Researcher: The target is the ARID domain of mouse lysine-specific demethylase 5C.

Target sequence: TRVKLNYLDQIAKFWEIQGSSLKIPNVERRILDLYSLSKIVVEEGGYETICKDRRWARVAQRLNYPPGKNIGSLLRSHYERIVYPYEMYQS

Starting antibody Fv, numbered sequentially along each chain: VH: EVQLVQSGAEVKKPGESLKISCKGSGYTFAKYFLGWVRQMPGKGLEWMGIILPVLSQIRYSPSFQGQVTISADKSITTAYLQWSSLKASDTAMYYCARMKHIPKPNDDELWGQGTLVTVSS VL: DIVMTQTPLSSPVTLGQPASISCRSSQSLVLTTGFNFLSWLQQRPGQPPRLLIYEASNRASGVPDRFSGSGAGTDFTLKISRVEAEDVGVYYCMQDFRSPLTFGGGTKVEIK

Modelled complex:
């Protein structure tokens, strides 16, 4: 939708102006929805809280990923690398 | 109130080092892109590079890569432009600017007053 | 690097008459959502540059409505509907679509 497209353009520009091209990863054969990932992380209390409470599996569940594949840690890694720096800039 | 204040004019000889400063005040310094722009006498504007202090991310224009060092000290809300060995061709006006790149609140573009650097024998 | 070409180099204008400045980029400056990452700056004599227009057509805070920007993709125009004495200076287009950021060569607006 329009809000998601704006988010994707802005995060892509954020990386481009710093000399990096945004490469959206695939997780479980789907393009990772960076917008939904960002929203869910905020709703769960933010990156530090989710890490402290060890709730990255909950984030994976809310993104409709199957249980039991350690997808939470993969999502944490992608969030740390791609989304977290942008959100530090935005906050 | 929201402003960028640059260090004063410099007169230097070739081979000398120099570090000029740009102090931001009235805003959250670390969370805005800050760029350096050169203007040689009678010439146009040239982008030298950009820093985002919160992430310590620096991007140089290829023309200036290896020629200058851009840095910032978040604790005193100050950005720096530095030469290890000045050349006569470095004679120019140097501006710092808080650049309006990605929309965010209170993101008006700001320019420092400029620092004139003169390098001559 | 994206090359920004401005015309004219100099624009002498009778006070109260319009001025028009063109900027062409070597690559399209538009993203998926249709935003054009083209800015116009004004530099009055002896002063630092000042942002006039961002995203091709949006006036920056405090900029009079006689300044307007238009265009998309690779072709952009800055117009001053009625030039005033305070509008004397050099105007630059700038792209921030891709690093490195690049400027046009400038257009000097002066009263004849």
């Amino acid at each position: 939708t329009r809000v998601k497209l704006n988010y994707l353009d802005q995060i892509a520009k954020f990386w481009e102006i710093q000399g990096s091209s945004l490469k959206i990863p695939n997780v479980e054969r789907r393009i990772l929805d960076l917008y939904s990932l960002s929203k869910i992380v905020v709703e769960e209390g933010g990156y530090e809280t989710i890490c402290k409470d060890r709730r990255w599996a909950r984030v994976a569940q809310r993104l409709n990923y199957p249980p039991g594949k350690n997808i939470g840690s993969l999502l944490r890694s992608h969030y740390e690398r791609i989304v977290y720096p942008y959100e530090m800039y935005q906050s | 109130e929201v402003q960028l204040v640059q260090s004063g004019a410099e007169v230097k000889k070739p081979g000398e080092s120099l570090k000029i400063s740009c102090k931001g005040s009235g805003y959250t310094f670390a969370k805005y892109f800050l760029g350096w722009v050169r203007q040689m006498p009678g010439k146009g504007l040239e982008w030298m590079g950009i820093i985002l202090p919160v992430l310590s991310q620096i991007r140089y224009s290829p023309s200036f890569q290896g020629q200058v060092t851009i840095s910032a000290d978040k604790s005193i809300t100050t950005a720096y432009l530095q030469w290890s060995s000045l050349k006569a061709s470095d004679t120019a006006m140097y501006y710092c600017a808080r650049m309006k790149h990605i929309p965010k609140p209170n993101d008006d573009e700001l320019w420092g007053q400029g620092t004139l650097v003169t390098v001559s024998s | 690097d994206i090359v920004m070409t401005q015309t004219p180099l100099s624009s002498p204008v009778t006070l109260g008459q319009p001025a028009s400045i063109s900027c062409r980029s070597s690559q399209s400056l538009v993203l998926t959502t249709g935003f054009n990452f083209l800015s116009w700056l004004q530099q009055r004599p002896g002063q630092p540059p000042r942002l006039l227009i961002y995203e091709a057509s949006n006036r920056a805070s405090g900029v009079p409505d006689r300044f307007s920007g238009s265009g998309a993709g690779t072709d952009f125009t800055l117009k001053i509907s009625r030039v005033e004495a305070e509008d004397v200076g050099v105007y630059y287009c700038m792209q921030d679509f891709r690093s490195p950021l690049t400027f046009g060569g400038g257009t000097k607006v002066e009263i004849k």

Modeller: The structures and binding outcomes are all computational estimates, and none has been measured.

Researcher: What happens with heavy L52→T + light T33→H?

Modeller: The predicted effect is neutral, so the start remains the running best. In CDR-H2, heavy 52 exchanges nonpolar contact with target F14 and Y89 for a hydrogen bond to target Q18. In CDR-L1, the histidine keeps threonine's contact with target L5 and hydrogen bonding to D9, but lets go of R2 and N6. The gains and losses may roughly cancel.

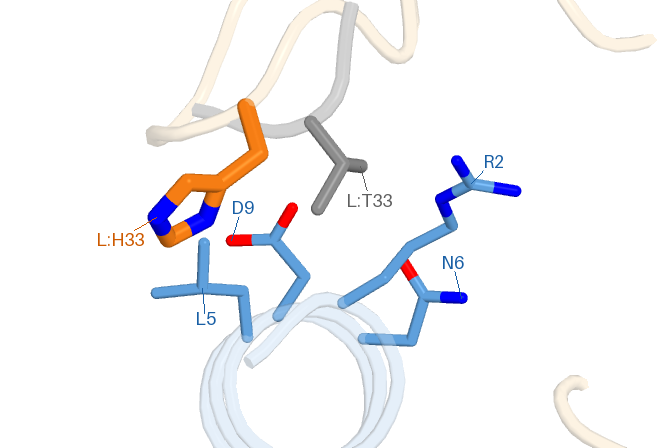
Light T33→H is shown with target R2, L5, N6 and D9, with the old side chain gray, the new one orange and the target residues blue. The close-ups each come from a single predicted structure, whose polar contacts are dashed; some don't hold up in repeat predictions, and the text doesn't count them.

Researcher: And heavy F33→A?

Modeller: It is strongly disfavored by the calculation. This CDR-H1 phenylalanine lies against target F14, I17, Q18 and Y89, and with alanine the binder cannot be placed reliably. A methyl group is probably too small to cover that largely nonpolar patch.

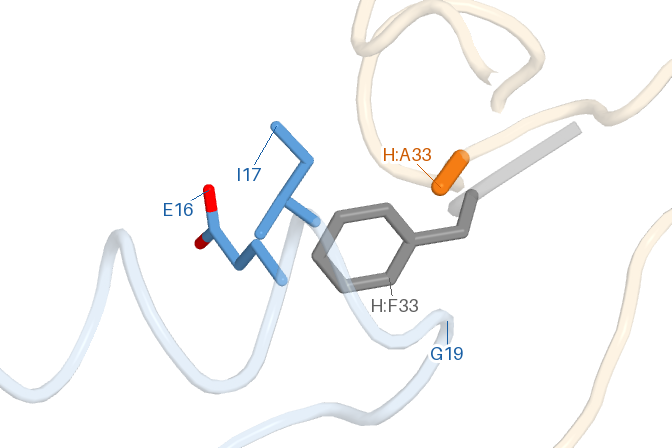
Heavy F33→A is shown near target E16, I17 and G19, with the old binder laid onto the new pose.

Researcher: What about heavy F33→W?

Modeller: The predicted effect is positive, and this variant becomes the running best. Tryptophan rests on target I17 and Q18, though it gives up F14 and Y89. Around it, heavy M99 reaches target I17, and heavy R59 and H101 gain hydrogen bonds to the backbones of target Q18 and Y89, respectively. The benefit may come from how these neighbors settle around the larger ring.

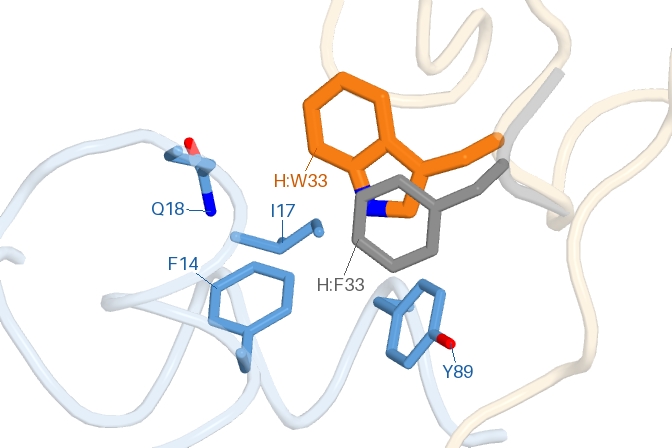
Heavy F33→W is shown with target F14, I17, Q18 and Y89.

Researcher: With that tryptophan in place, how does heavy R59→N + light F37→W fare?

Modeller: The calculation disfavors it by a wide margin. Heavy 59, in CDR-H2, still touches target Q18, but its hydrogen bond moves from the backbone of Q18 to that of I17. Light 37, in CDR-L1, meets target K13 with either ring. Elsewhere, heavy H101 loses target Y89 and heavy M99 loses target I17. That suggests a disturbed CDR-H3, though either mutation could be responsible.

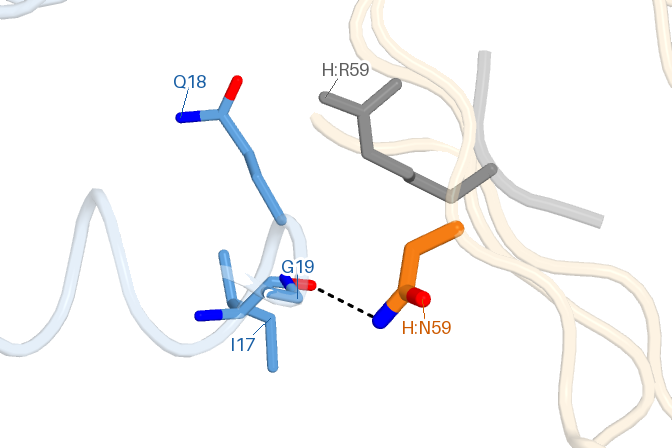
Heavy R59→N is shown with target I17, Q18 and G19.

Researcher: What does light F37→L + light S99→L do?

Modeller: Its predicted effect is strongly negative. In the running best, light F37 leans on target K13, and light S99 in CDR-L3 hydrogen-bonds to the backbone of target I17. Leucine lacks serine's hydroxyl and may crowd that backbone, but there is no dependable model of the new complex, and the mutations cannot be judged separately.

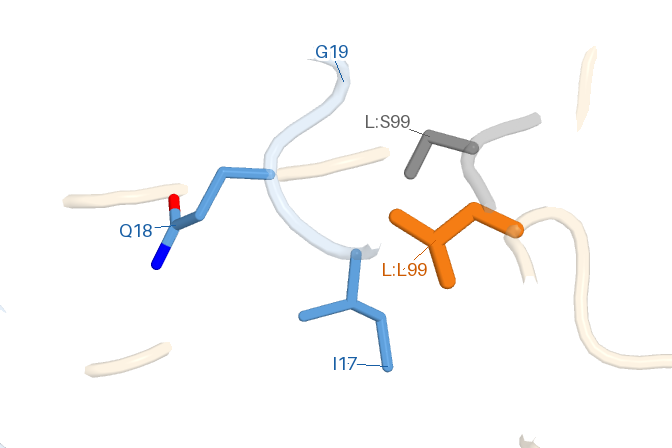
Light S99→L is shown with target I17, Q18 and G19.

Researcher: And heavy H101→N + light F37→R?

Modeller: This variant is also heavily disfavored, and its binding geometry is uncertain. Heavy H101, in CDR-H3, normally lies against target Y89 and Q90 and hydrogen-bonds to the Y89 backbone. Asparagine may not replace the ring's contacts, while arginine at light 37 would bring a positive charge close to target K13. Either could hurt.

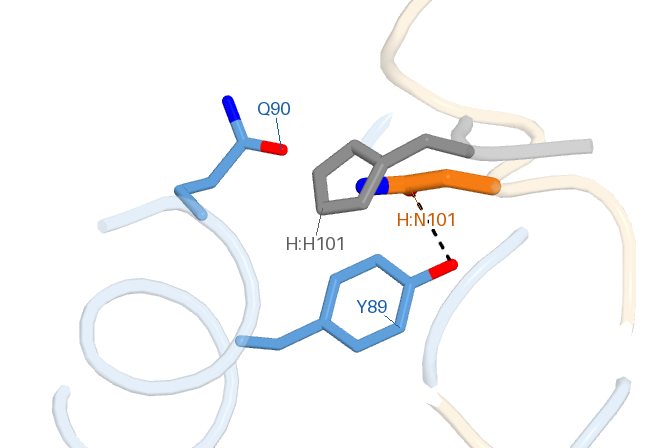
Heavy H101→N is shown with target Y89 and Q90.

Researcher: How about heavy H101→F + light T33→F?

Modeller: The predicted effect is large and negative. Phenylalanine cannot make histidine's side-chain hydrogen bond, and heavy 101 moves from target Y89 and Q90 to K13 and I17. Light F33 spreads over target L5, L8 and D9, but hydrogen-bonds to D9 only through its backbone. Heavy K31 and R59 also lose hydrogen bonds to the target. The added nonpolar contact apparently fails to repay the polar losses.

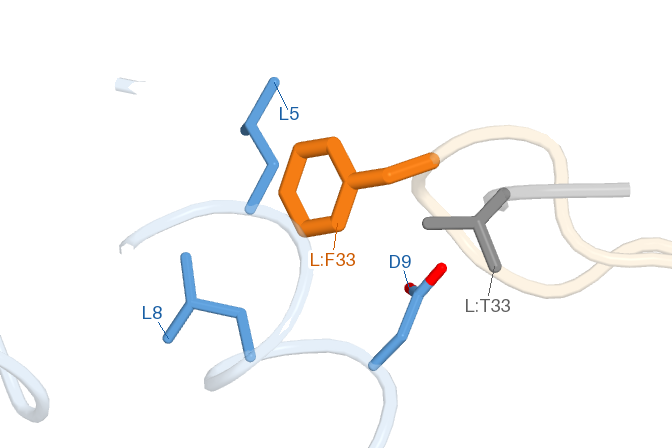
Light T33→F is shown with target L5, L8 and D9.

Researcher: What comes of light T32→L + light F37→Q?

Modeller: The pair is slightly favored by the calculation, and both mutations join heavy W33 in the running best. Light T32 has no consistent partner, whereas leucine lies against target L5 and D9 and hydrogen-bonds to D9 through its backbone. Glutamine at light 37 keeps the contact with target K13 and adds a hydrogen bond, as suits an amide facing lysine. Both changes look helpful, although light L31 loses target K13, and neither can take the credit alone.

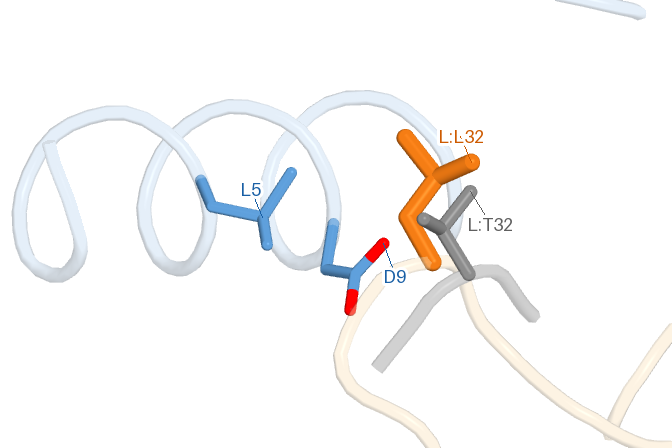
Light T32→L is shown with target L5 and D9.

Researcher: And heavy P103→G?

Modeller: The predicted effect is slightly positive, so the glycine is carried forward. This CDR-H3 position gives up proline's contact with target Y89 and only grazes Q10 and Q90, while light D96 regains a backbone hydrogen bond to target K13. A more flexible loop may settle more easily, but the local contacts do not explain the gain.

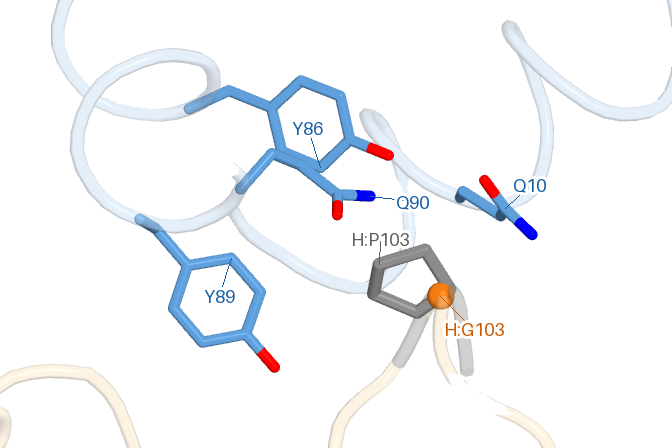
Heavy P103→G is shown with target Q10, Y86, Y89 and Q90.

Researcher: How does heavy L55→T compare?

Modeller: It is neither favored nor disfavored, and the leucine stays. In CDR-H2, leucine covers target F14, P85 and M88, while threonine reaches only P85. Heavy V54 picks up target M88, which may compensate for the shorter side chain.

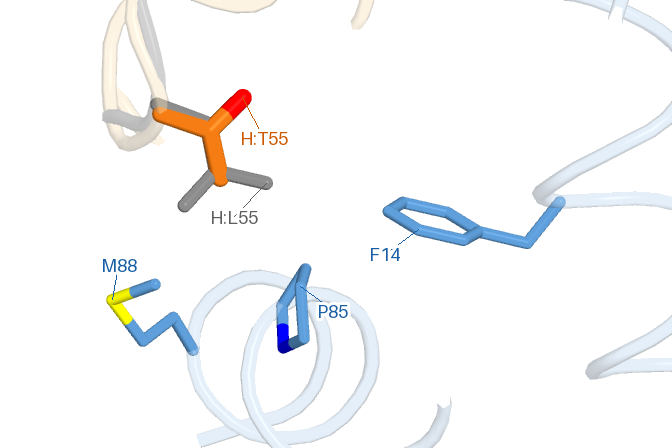
Heavy L55→T is shown with target F14, P85 and M88.

Researcher: What about heavy R59→L?

Modeller: The calculation strongly disfavors it. Arginine lies along target Q18 and hydrogen-bonds to its backbone, and the leucine variant has no trustworthy bound arrangement. Leucine is shorter and its side chain cannot donate a hydrogen bond, so reach and polarity probably matter here. That also fits the poor result of the variant with a short asparagine at this position.

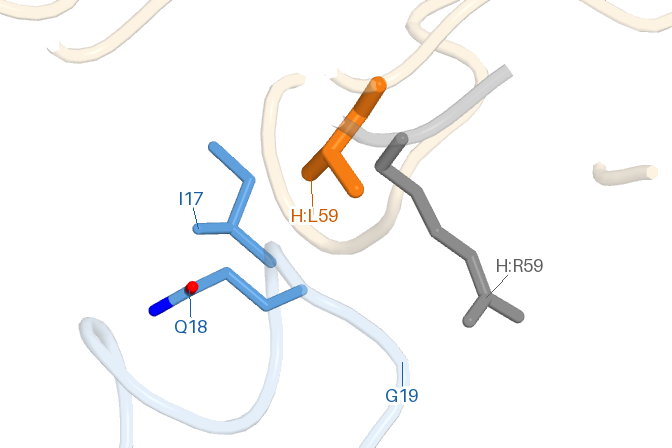
Heavy R59→L is shown with target I17, Q18 and G19.

Researcher: And heavy M99→L + heavy G103→P?

Modeller: The predicted effect is about neutral, leaving the running best unchanged. In CDR-H3, methionine only brushes target I17, and leucine finds no lasting contact. The restored proline sits against target Y89 and Q90. Both positions seem to tolerate these exchanges, though small opposing effects could be hidden in the pair.

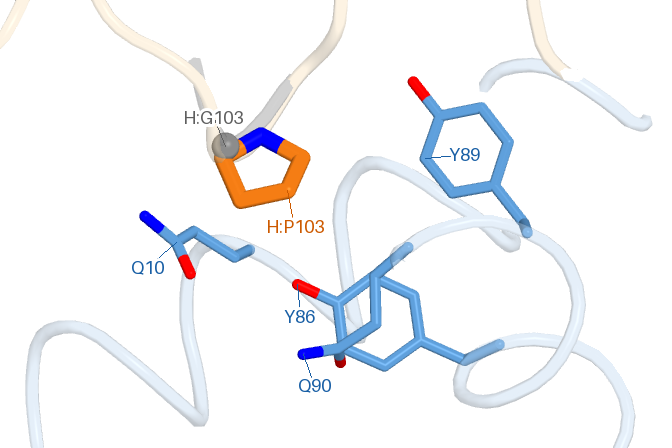
Heavy G103→P is shown with target Q10, Y86, Y89 and Q90.

Researcher: What happens with heavy W33→K + heavy H101→L?

Modeller: That variant is sharply disfavored by the calculation. Lysine still reaches target I17 and Q18, but loses the Y89 contact that tryptophan makes in the current running best. Leucine at heavy 101 only skims target Y89, without histidine's hydrogen bond or its contact with Q90. Both mutations loosen the hold on target Y89, and a charge beside the nonpolar patch may add to the cost.

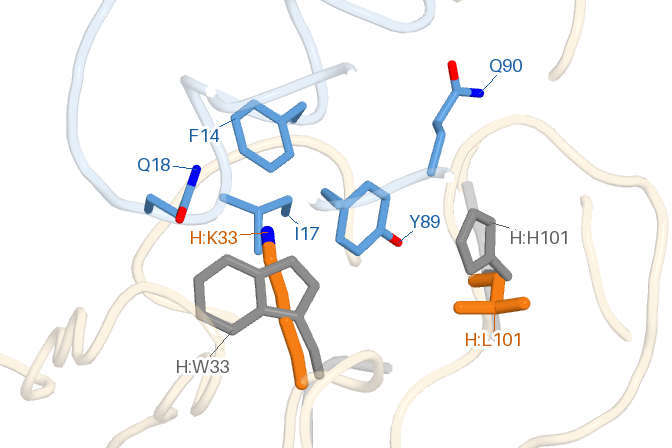
Heavy W33→K + heavy H101→L is shown with target F14, I17, Q18, Y89 and Q90.

Researcher: How does heavy W33→F + light F35→K fare?

Modeller: The predicted effect is positive, and both mutations enter the running best. Phenylalanine keeps target I17, Q18 and Y89 and adds F14. In CDR-L1, light 35 goes from having no regular partner to a glancing contact with target N6. Heavy R59 gains target G19, while light R98 loses its salt bridge to target E16. Since tryptophan is favored over phenylalanine in the starting design, the gain here may reflect the lysine or the changed surroundings, and this pair cannot tell us which.

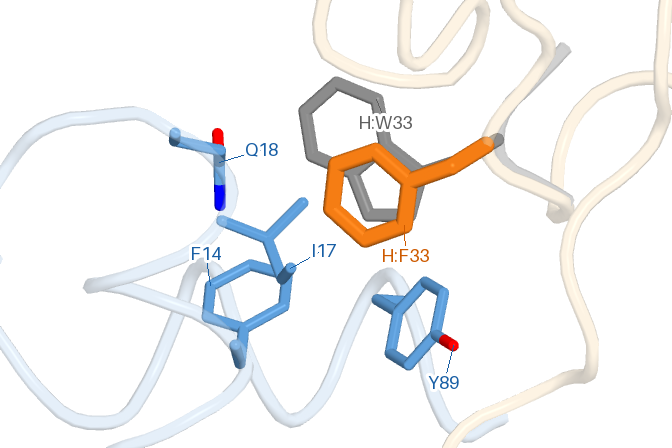
Heavy W33→F is shown with target F14, I17, Q18 and Y89.

Researcher: And heavy F33→V?

Modeller: It is disfavored by the calculation, so phenylalanine stays. Valine holds on to target I17 but loses F14, Q18 and Y89. Together with the alanine variant, this suggests that being nonpolar is not enough, and that the position needs the breadth of an aromatic ring.

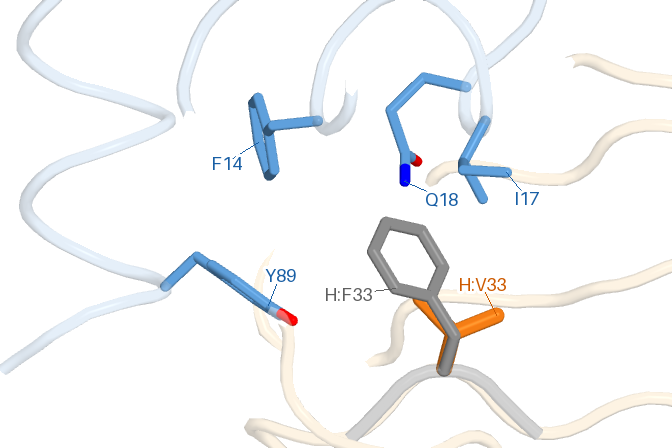
Heavy F33→V is shown with target F14, I17, Q18 and Y89.

Researcher: What does light Q37→Y + light D96→Y do?

Modeller: The predicted effect is neutral, and neither mutation is kept. Light Y37 stays against target K13 but hydrogen-bonds to D9 instead. In CDR-L3, light Y96 loses aspartate's salt bridge to target K13 while keeping the contact and the backbone hydrogen bond. New contacts from light L31 to target A12 and K13 may help offset that loss.

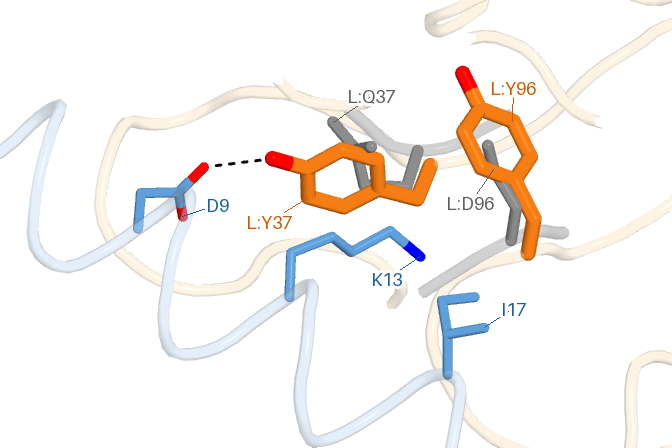
Light Q37→Y + light D96→Y is shown with target D9, K13 and I17.

Researcher: Which design is best overall?

Modeller: It is the one carrying heavy P103→G + light T32→L + light F35→K + light F37→Q, with heavy 33 back at its starting phenylalanine. The calculation strongly favors it over the start, and its interface is modelled with confidence.

Its sequence is: VH: EVQLVQSGAEVKKPGESLKISCKGSGYTFAKYFLGWVRQMPGKGLEWMGIILPVLSQIRYSPSFQGQVTISADKSITTAYLQWSSLKASDTAMYYCARMKHIGKPNDDELWGQGTLVTVSS VL: DIVMTQTPLSSPVTLGQPASISCRSSQSLVLLTGKNQLSWLQQRPGQPPRLLIYEASNRASGVPDRFSGSGAGTDFTLKISRVEAEDVGVYYCMQDFRSPLTFGGGTKVEIK

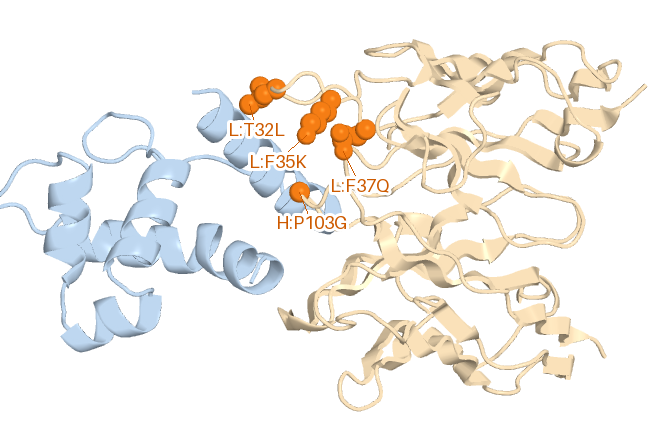
The whole final complex is shown with the target pale blue, the binder pale orange and the side chains that differ from the start as orange spheres.

Researcher: So what does this target want from a binder?

Modeller: The predictions favor an aromatic ring at heavy 33, phenylalanine or tryptophan, over the patch formed by target F14, I17, Q18 and Y89. Heavy L52 and I102 add nonpolar cover there, although no variant tests I102. Beside that patch, the predictions favor side chains that can reach the target backbone with a hydrogen bond: arginine at heavy 59 near target Q18 and, judging only from paired mutations, histidine at heavy 101 near target Y89.

On the light chain, the favored design sets L32 and T33 against target L5 and D9, and Q37 and D96 around target K13, though tyrosines at both 37 and 96 do about as well. Heavy 55 tolerates threonine, and heavy 103 slightly prefers glycine to proline.

The clearest things to avoid for predicted binding are a small side chain at heavy 33 and leucine at heavy 59. Paired mutations also cast doubt on lysine at heavy 33, on replacing heavy H101 or light S99, and on tryptophan, leucine or arginine at light 37.